Student: The target is an ABM domain-containing protein from the Bacteroidota/Chlorobiota group.

Target sequence: MSIEYIRFKIGEEHQFNFVQAIREACKIIAAYPECLNYEIIQCEEDTTLFVWRIAWTSTDAHLNGFRKDKIFEPFYQLMQPFISFIQEMNHYNKIV

Starting binder: DDDDDEDDYYEEGDYNFYDVQALFFIKLNEIKEKYGHLLTKKQKKKLIKKLLKKFKKKLREAAENEVSEEILKKFVRKLYRKAVKKLV

Computed backbone of the complex, before any changes:
Amino acid sequence: MSIEYIRFKIGEEHQFNFVQAIREACKIIAAYPECLNYEIIQCEEDTTLFVWRIAWTSTDAHLNGFRKDKIFEPFYQLMQPFISFIQEMNHYNKIV
Amino acid sequence: DDDDDEDDYYEEGDYNFYDVQALFFIKLNEIKEKYGHLLTKKQKKKLIKKLLKKFKKKLREAAENEVSEEILKKFVRKLYRKAVKKLV
């Protein structure tokens, strides 16, 4: 199991559109069999900070499965305006 | 001026630039946080151009060297405009 961790910094003027895009993007990844679960959370101390946490069966299933599947194109189109706000995007192993 | 990006939906989906774009902006955002207050507008633009020169090679590799130079230059110019808005 691989945890994809995407940290965004989204100015208040962009947050409505960001959340709408994320809502639709989540429908796409939820339909993908190798996506185990997901959540998107907002920092209480700084409301411009968001974390999108996506559990994949493996990093390979994410990068060579989902990213190469035809359903990635609508995902990319939804997320394209917000890529410039990404502060971190990595895969993590669950340790505990 | 040139801050309309309605053309962002053209053709780049045929070349999977998602990860290279993310890496570019992650690096740019790090520089902004660490050094943005120390740089002039001119220095910021020069830095963006240097960074894009490095990432143009990565974009070409992500397209498996099948992207035309014209398409690549257009995409790099779009990234430059977005980077200037964010850093400058």
């Amino acid at each position: 199991m691989s945890i994809e961790y995407i940290r965004f910094k989204i100015g208040e003027e962009h947050q409505f559109n960001f959340v709408q895009a994320i809502r639709e993007a989540c429908k796409i990844i939820a339909a993908y069999p190798e996506c185990l679960n997901y959540e998107i959370i907002q920092c209480e101390e700084d409301t411009t900070l968001f974390v999108w946490r996506i559990a994949w069966t493996s990093t390979d299933a994410h990068l060579n499965g989902f990213r190469k599947d035809k359903i990635f194109e609508p995902f990319y189109q939804l997320m394209q305006p917000f890529i410039s706000f990404i502060q971190e995007m990595n895969h993590y192993n669950k340790i505990v | 001026d040139d801050d309309d990006d309605e053309d962002d939906y053209y053709e780049e989906g045929d070349y999977n630039f998602y990860d290279v774009q993310a890496l570019f902006f992650i690096k740019l955002n790090e520089i902004k946080e660490k050094y943005g207050h120390l740089l002039t507008k001119k220095q910021k633009k020069k830095l963006i151009k240097k960074l894009l020169k490095k990432f143009k090679k990565k974009l070409r590799e992500a397209a498996e060297n099948e992207v035309s130079e014209e398409i690549l230059k257009k995409f790099v110019r779009k990234l430059y405009r977005k980077a200037v808005k964010k850093l400058v």

Tutor: All the structures and binding changes here come from computed predictions, not measurements.

Student: The binder's loop residue Phe17 only grazes the target's Tyr76. With Phe17 to Tyr, is binding tightened or loosened?

Tutor: Tightened, by the look of the prediction, so this becomes the template. Tyr17 makes no lasting contact with the target, which leaves the gain unexplained.

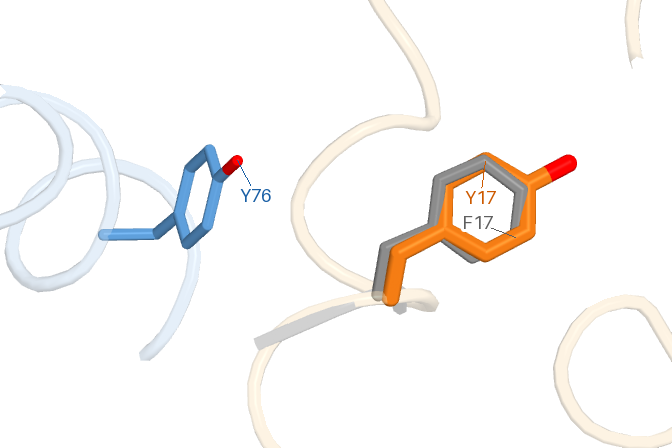
Phe17 to Tyr near the target's Tyr76, with the old side chain gray, the new one orange and target residues blue. Here and below, any dashes link polar atoms that lie close in one sampled model; the text follows the consensus of the predictions, so the two can differ.

Student: Binder residues Asp5, in the first helix, and Glu66, in a loop, both stay off the target. How would Asp5 to Leu with Glu66 to Gly change the interaction?

Tutor: It is predicted to strengthen it, and both mutations join the template. Neither new residue engages the target. Shedding negative charge may help this acidic binder, but neither mutation can be credited alone.

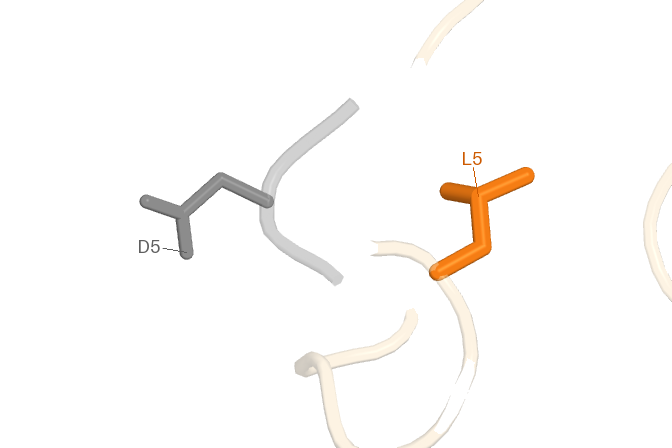
Asp5 to Leu, with the old binder overlaid on the new pose and no target residue close enough to draw.

Student: Tyr10, in the binder's first loop, rests against the target's Gln80 and Ile83 and shares a backbone hydrogen bond with Pro81. Can I order Tyr10 to Glu without worrying about losing binding?

Tutor: No, predicted binding drops. Glu10 merely brushes Gln80, and the other contacts disappear. A charged side chain is probably a poor substitute for a ring covering nonpolar Ile83.

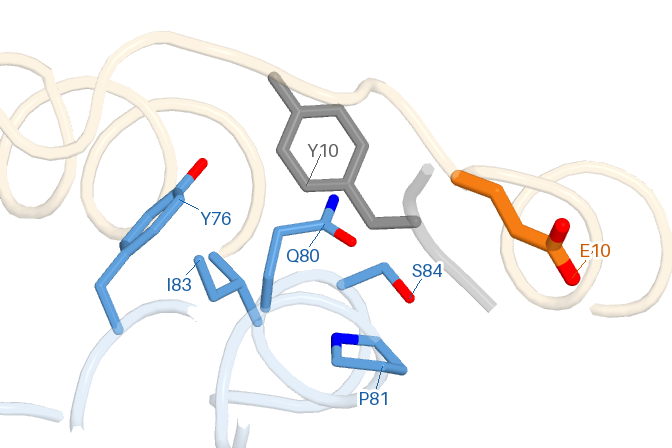
Tyr10 to Glu, with the target's Tyr76, Gln80, Pro81, Ile83 and Ser84.

Student: Asn29, in the binder's second helix, hydrogen-bonds to the target backbone at Ser84 and Ile86 and leans on Gln87. Does Asn29 to Gln tighten or loosen binding?

Tutor: It loosens it in the model. Gln29 still meets Gln87, and the binder's Ala22 picks up the target's Ile86, but the backbone bonds are gone. The extra carbon probably puts the amide out of position.

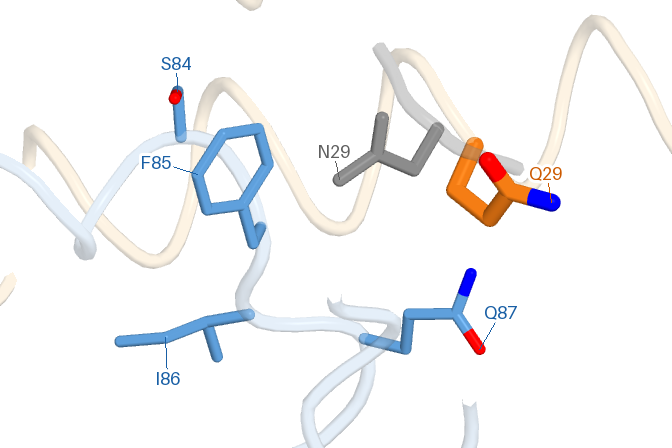
Asn29 to Gln, with the target's Ser84, Phe85, Ile86 and Gln87.

Student: The binder's loop residue Glu12 just skims the target's Gln80. How would Glu12 to Trp change the interaction?

Tutor: It is expected to weaken it greatly. Trp12 finds no partner, and the binder shifts. Its Tyr15 leaves the target's Phe72, Glu73 and Tyr76, which new contacts with Arg67, Phe75 and Ser84 evidently don't offset. The bulky ring may disturb the loop's shape.

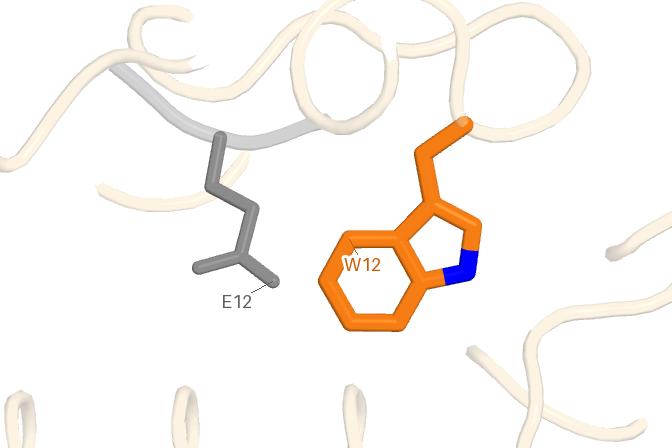
Glu12 to Trp, with the old binder overlaid on the new pose and no target residue within drawing range.

Student: Gln21, in the binder's second helix, hydrogen-bonds to the target's Tyr76. Can I order Gln21 to Lys without losing binding?

Tutor: No, predicted binding falls sharply. Lys21 also bonds to Tyr76, so the contacts don't explain it. Perhaps a positive charge suits this spot less than a neutral amide.

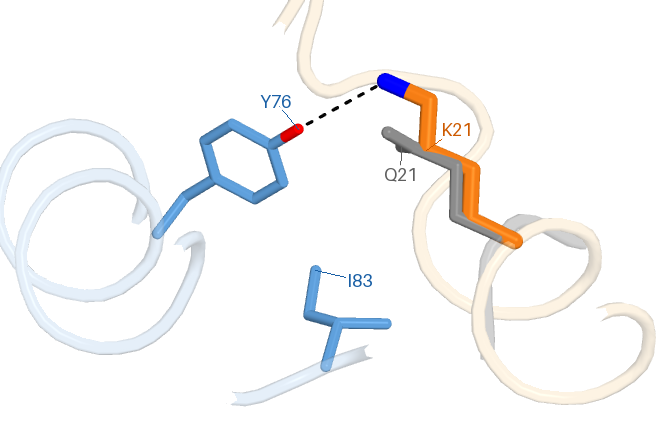
Gln21 to Lys, with the target's Tyr76 and Ile83.

Student: Back to the binder's Asn29, which bonds to the target backbone at Ser84 and Ile86. Does Asn29 to Ser tighten or loosen binding?

Tutor: The prediction has it loosened. Ser29 hydrogen-bonds to the target's Gln87 instead. Since the longer Gln and the shorter Ser both miss the backbone, Asn seems to offer the reach and geometry needed.

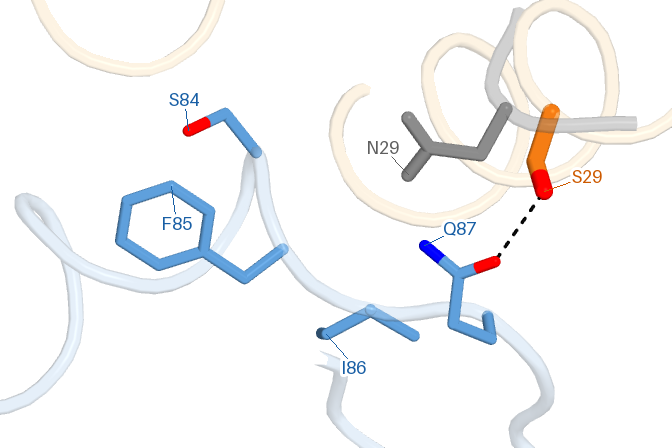
Asn29 to Ser, with the target's Ser84, Phe85, Ile86 and Gln87.

Student: Ala22, in the same binder helix, sits against the target's Met89. How would Ala22 to Met change the interaction?

Tutor: It would weaken it greatly, according to the model, which no longer places the binder reliably. That leaves no new contacts to interpret, but the helix may lie too close to the target for a long side chain.

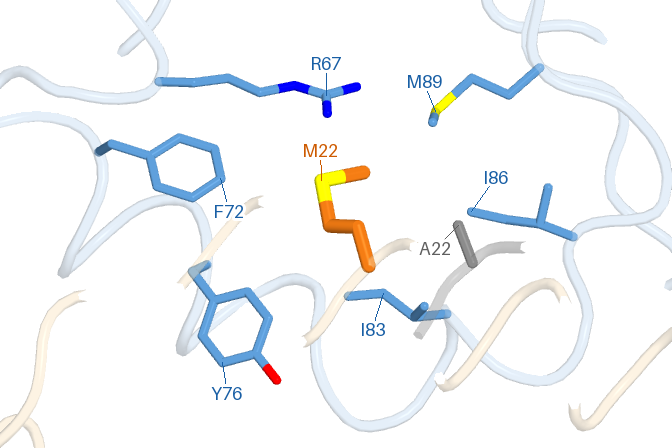
Ala22 to Met, with the target's Arg67, Phe72, Tyr76, Ile83, Ile86 and Met89.

Student: The backbone of Asp8, in the binder's first helix, hydrogen-bonds to the target's Ser84, while Ala22 meets Met89. Can I safely order Asp8 to Val together with Ala22 to Trp?

Tutor: No, a large loss of binding is predicted. Trp22 reaches the target's Ile6, Ile83, Ile86 and Met89, but the binder's Tyr18 loses Met89, and Val8 lets go of Ser84. Crowding at position 22 would fit the Met result, though either mutation could be responsible.

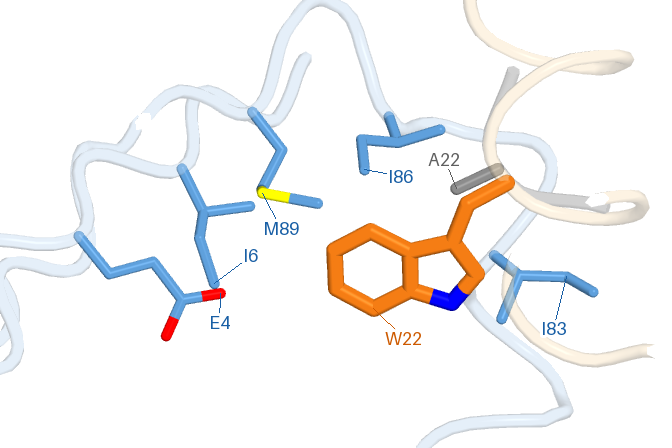
Ala22 to Trp, with the target's Glu4, Ile6, Ile83, Ile86 and Met89.

Student: Phe25, in the binder's second helix, lies over the target's Ile83 and Ser84. With Phe25 to Leu, is binding tightened or loosened?

Tutor: Much loosened, by the look of the prediction, and the binder's placement becomes uncertain. Leu is also hydrophobic, so this patch probably needs the ring's size or flat face.

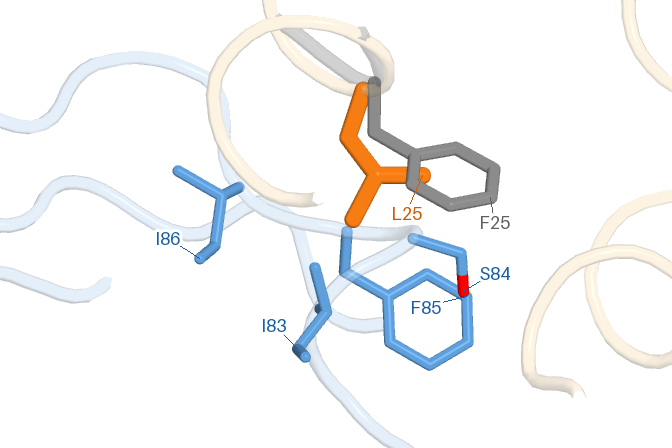
Phe25 to Leu, with the variant overlaid on the earlier pose beside the target's Ile83, Ser84, Phe85 and Ile86.

Student: The binder's loop residue Tyr15 touches the target's Phe72, Glu73 and Tyr76. How would Tyr15 to Pro change the interaction?

Tutor: It is predicted to strengthen it, making this the new template. Pro15 keeps only Tyr76, but the backbone of the binder's Gly13 gains a hydrogen bond to the target's Gln80. Proline restricts backbone rotation, so it may hold the loop in a shape that fits.

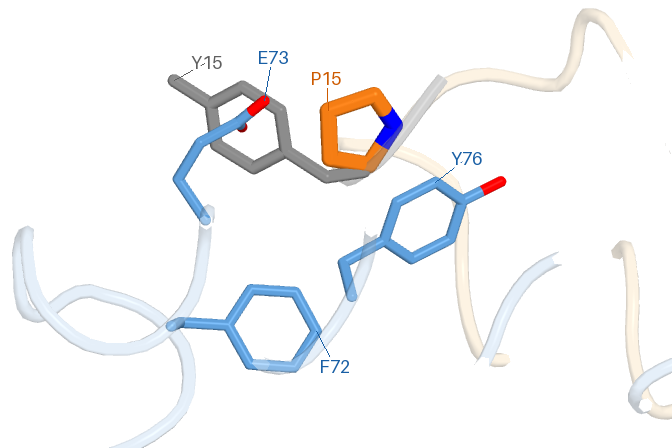
Tyr15 to Pro, with the target's Phe72, Glu73 and Tyr76.

Student: Given that backbone bond from Gly13 to the target's Gln80, can I order Gly13 to Tyr without losing binding?

Tutor: No, modelled binding drops steeply. Tyr13 lies against the target's Glu73, Tyr76 and Gln77, while the binder's Tyr10 bonds to Gln80 and Pro15 reaches Phe72. But position 13 loses its own bond, and the binder's Asp8 and Tyr9 release Ser84 and His14 respectively. Making room for the ring seems to pull the loop out of place.

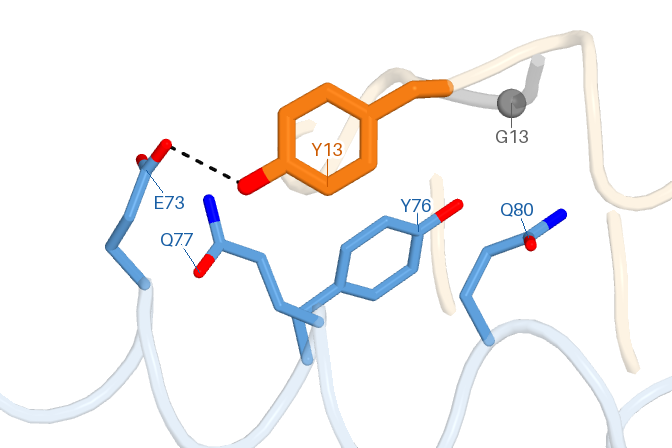
Gly13 to Tyr, with the target's Glu73, Tyr76, Gln77 and Gln80.

Student: And with Gly13 to Ala, at that same Gln80 contact, is binding tightened or loosened?

Tutor: Greatly loosened in the prediction. Ala13 touches the target's Tyr76 and Gln80, and Pro15 again reaches Phe72, but the same hydrogen bonds vanish. If even a methyl group does this, the loop probably needs glycine's lack of bulk or its backbone freedom.

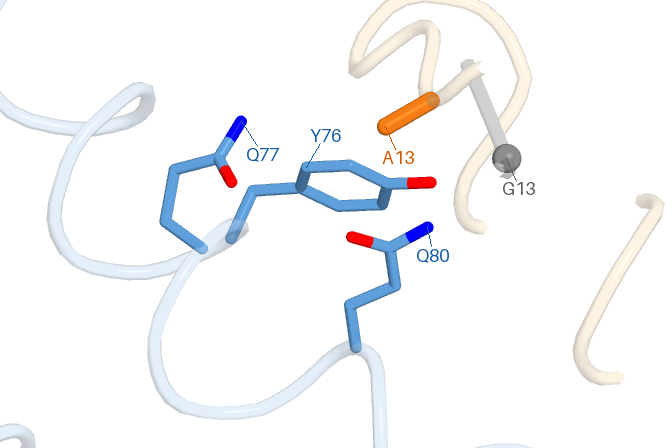
Gly13 to Ala, with the target's Tyr76, Gln77 and Gln80.

Student: The binder's loop residue Tyr9 hydrogen-bonds to the target's His14 and Asn17 and nestles among His14, Pro81, Phe82 and Phe85. How would Tyr9 to Glu change the interaction?

Tutor: It is expected to weaken it severely. Glu9 holds on to none of these, and the binder's Tyr10 and Gly13 both lose Gln80. Tyr9 likely anchors the loop, with its ring in a largely nonpolar pocket that suits a carboxylate poorly.

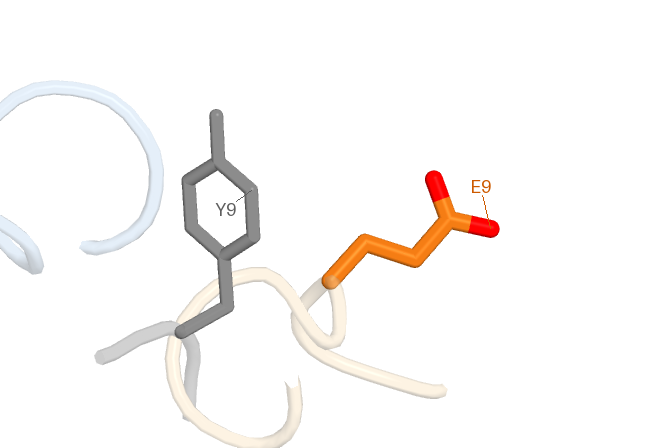
Tyr9 to Glu, with the old binder overlaid on the new pose and no target residue near enough to show.

Student: The binder's Asp8 and loop residue Asp14 bond through their backbones to the target's Ser84 and Tyr76 respectively. Can I safely order Asp8 to Asn with Asp14 to Ser?

Tutor: No, predicted binding declines. Ser14 keeps the Tyr76 bond and the binder's Pro15 gains Phe72, but Asn8 comes away from the target, and Tyr9 loses His14 and Asn17. That points tentatively to position 8, though the mutations aren't separated.

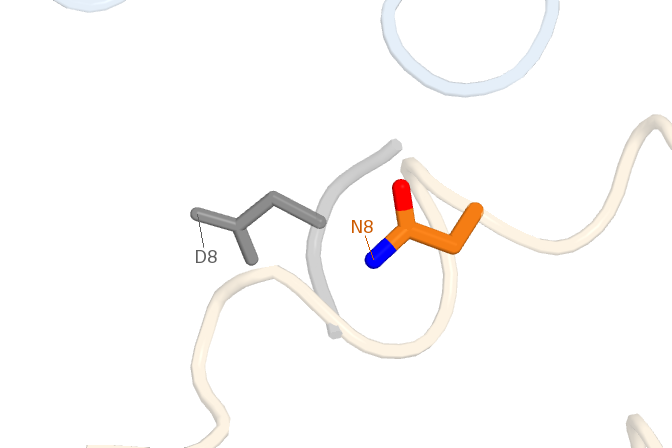
Asp8 to Asn, with the old binder overlaid on the new pose and no target residue close enough to draw.

Student: Leu5 and Asp7, in the binder's first helix, have no lasting hold on the target. With Leu5 to Asp and Asp7 to Glu, is binding tightened or loosened?

Tutor: Seemingly neither in the model, so the template stays. Asp5 makes a backbone hydrogen bond to the target's His14, while Glu7 stays clear. This suggests Leu5 isn't essential to the earlier gain.

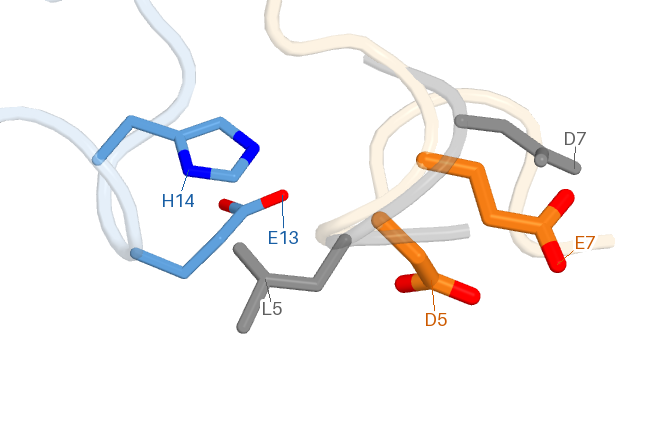
Leu5 to Asp and Asp7 to Glu, with the target's Glu13 and His14.

Student: How would Asp8 to Trp change the interaction, given the binder's backbone bond there to the target's Ser84?

Tutor: It is predicted to weaken it greatly. Trp8's backbone bonds to Gln80 instead, and the binder's Tyr9 again loses His14 and Asn17. Every replacement tried for Asp8 gives up Ser84, so its side chain may help position this stretch.

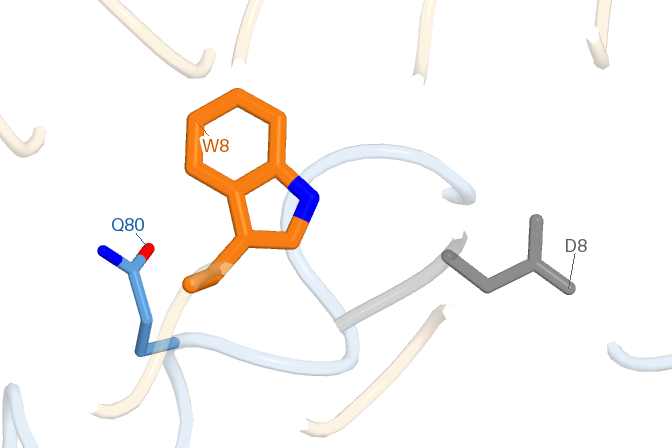
Asp8 to Trp, with the old binder overlaid on the new pose beside the target's Gln80.

Student: Which design comes out best overall?

Tutor: The template carrying Asp5 to Leu, Tyr15 to Pro, Phe17 to Tyr and Glu66 to Gly. It is predicted to bind far better than the start, with a confidently modelled interface.

Final binder: DDDDLEDDYYEEGDPNYYDVQALFFIKLNEIKEKYGHLLTKKQKKKLIKKLLKKFKKKLREAAENGVSEEILKKFVRKLYRKAVKKLV

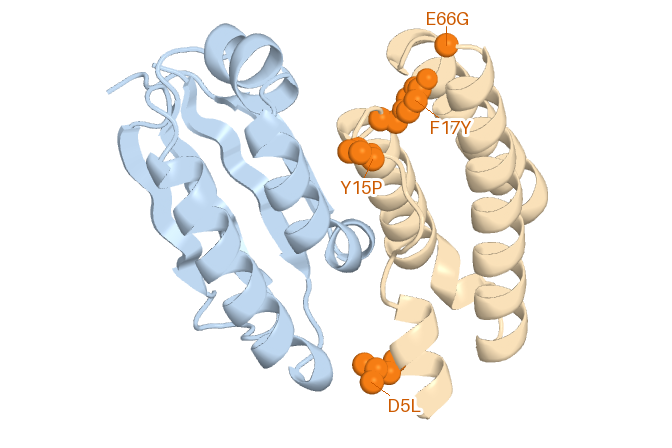
The final complex, with the target pale blue, the binder pale orange and side chains that differ from the start as orange spheres.

Student: What does this target want from a binder?

Tutor: The predictions favor a well-shaped loop beside a close-fitting helix. On the loop side, they favor Tyr9 in the target's pocket around Phe82 and Phe85, and Tyr10 over Ile83. Asp8, Gly13 and Pro15 appear to set the backbone for hydrogen bonds to Ser84, Gln80 and Tyr76.

In the binder's second helix, they favor neutral Gln21 at the target's Tyr76, small Ala22 at Met89, aromatic Phe25 over Ile83 and Ser84, and Asn29 against the backbone of Ser84 and Ile86. No variant alters Tyr18, which spans the target's Arg67, Phe72, Tyr76, Ile83 and Met89, or Asp19, which forms a salt bridge with Arg67, or Ile26, which covers Ile86 through Glu88.

The predictions argue against acidic replacements for binder positions 9 and 10, Lys at 21, Leu at 25, a longer or shorter side chain at 29, and added bulk at 8, 12, 13 or 22. Here, extra contacts seem to matter less than keeping the existing anchors seated.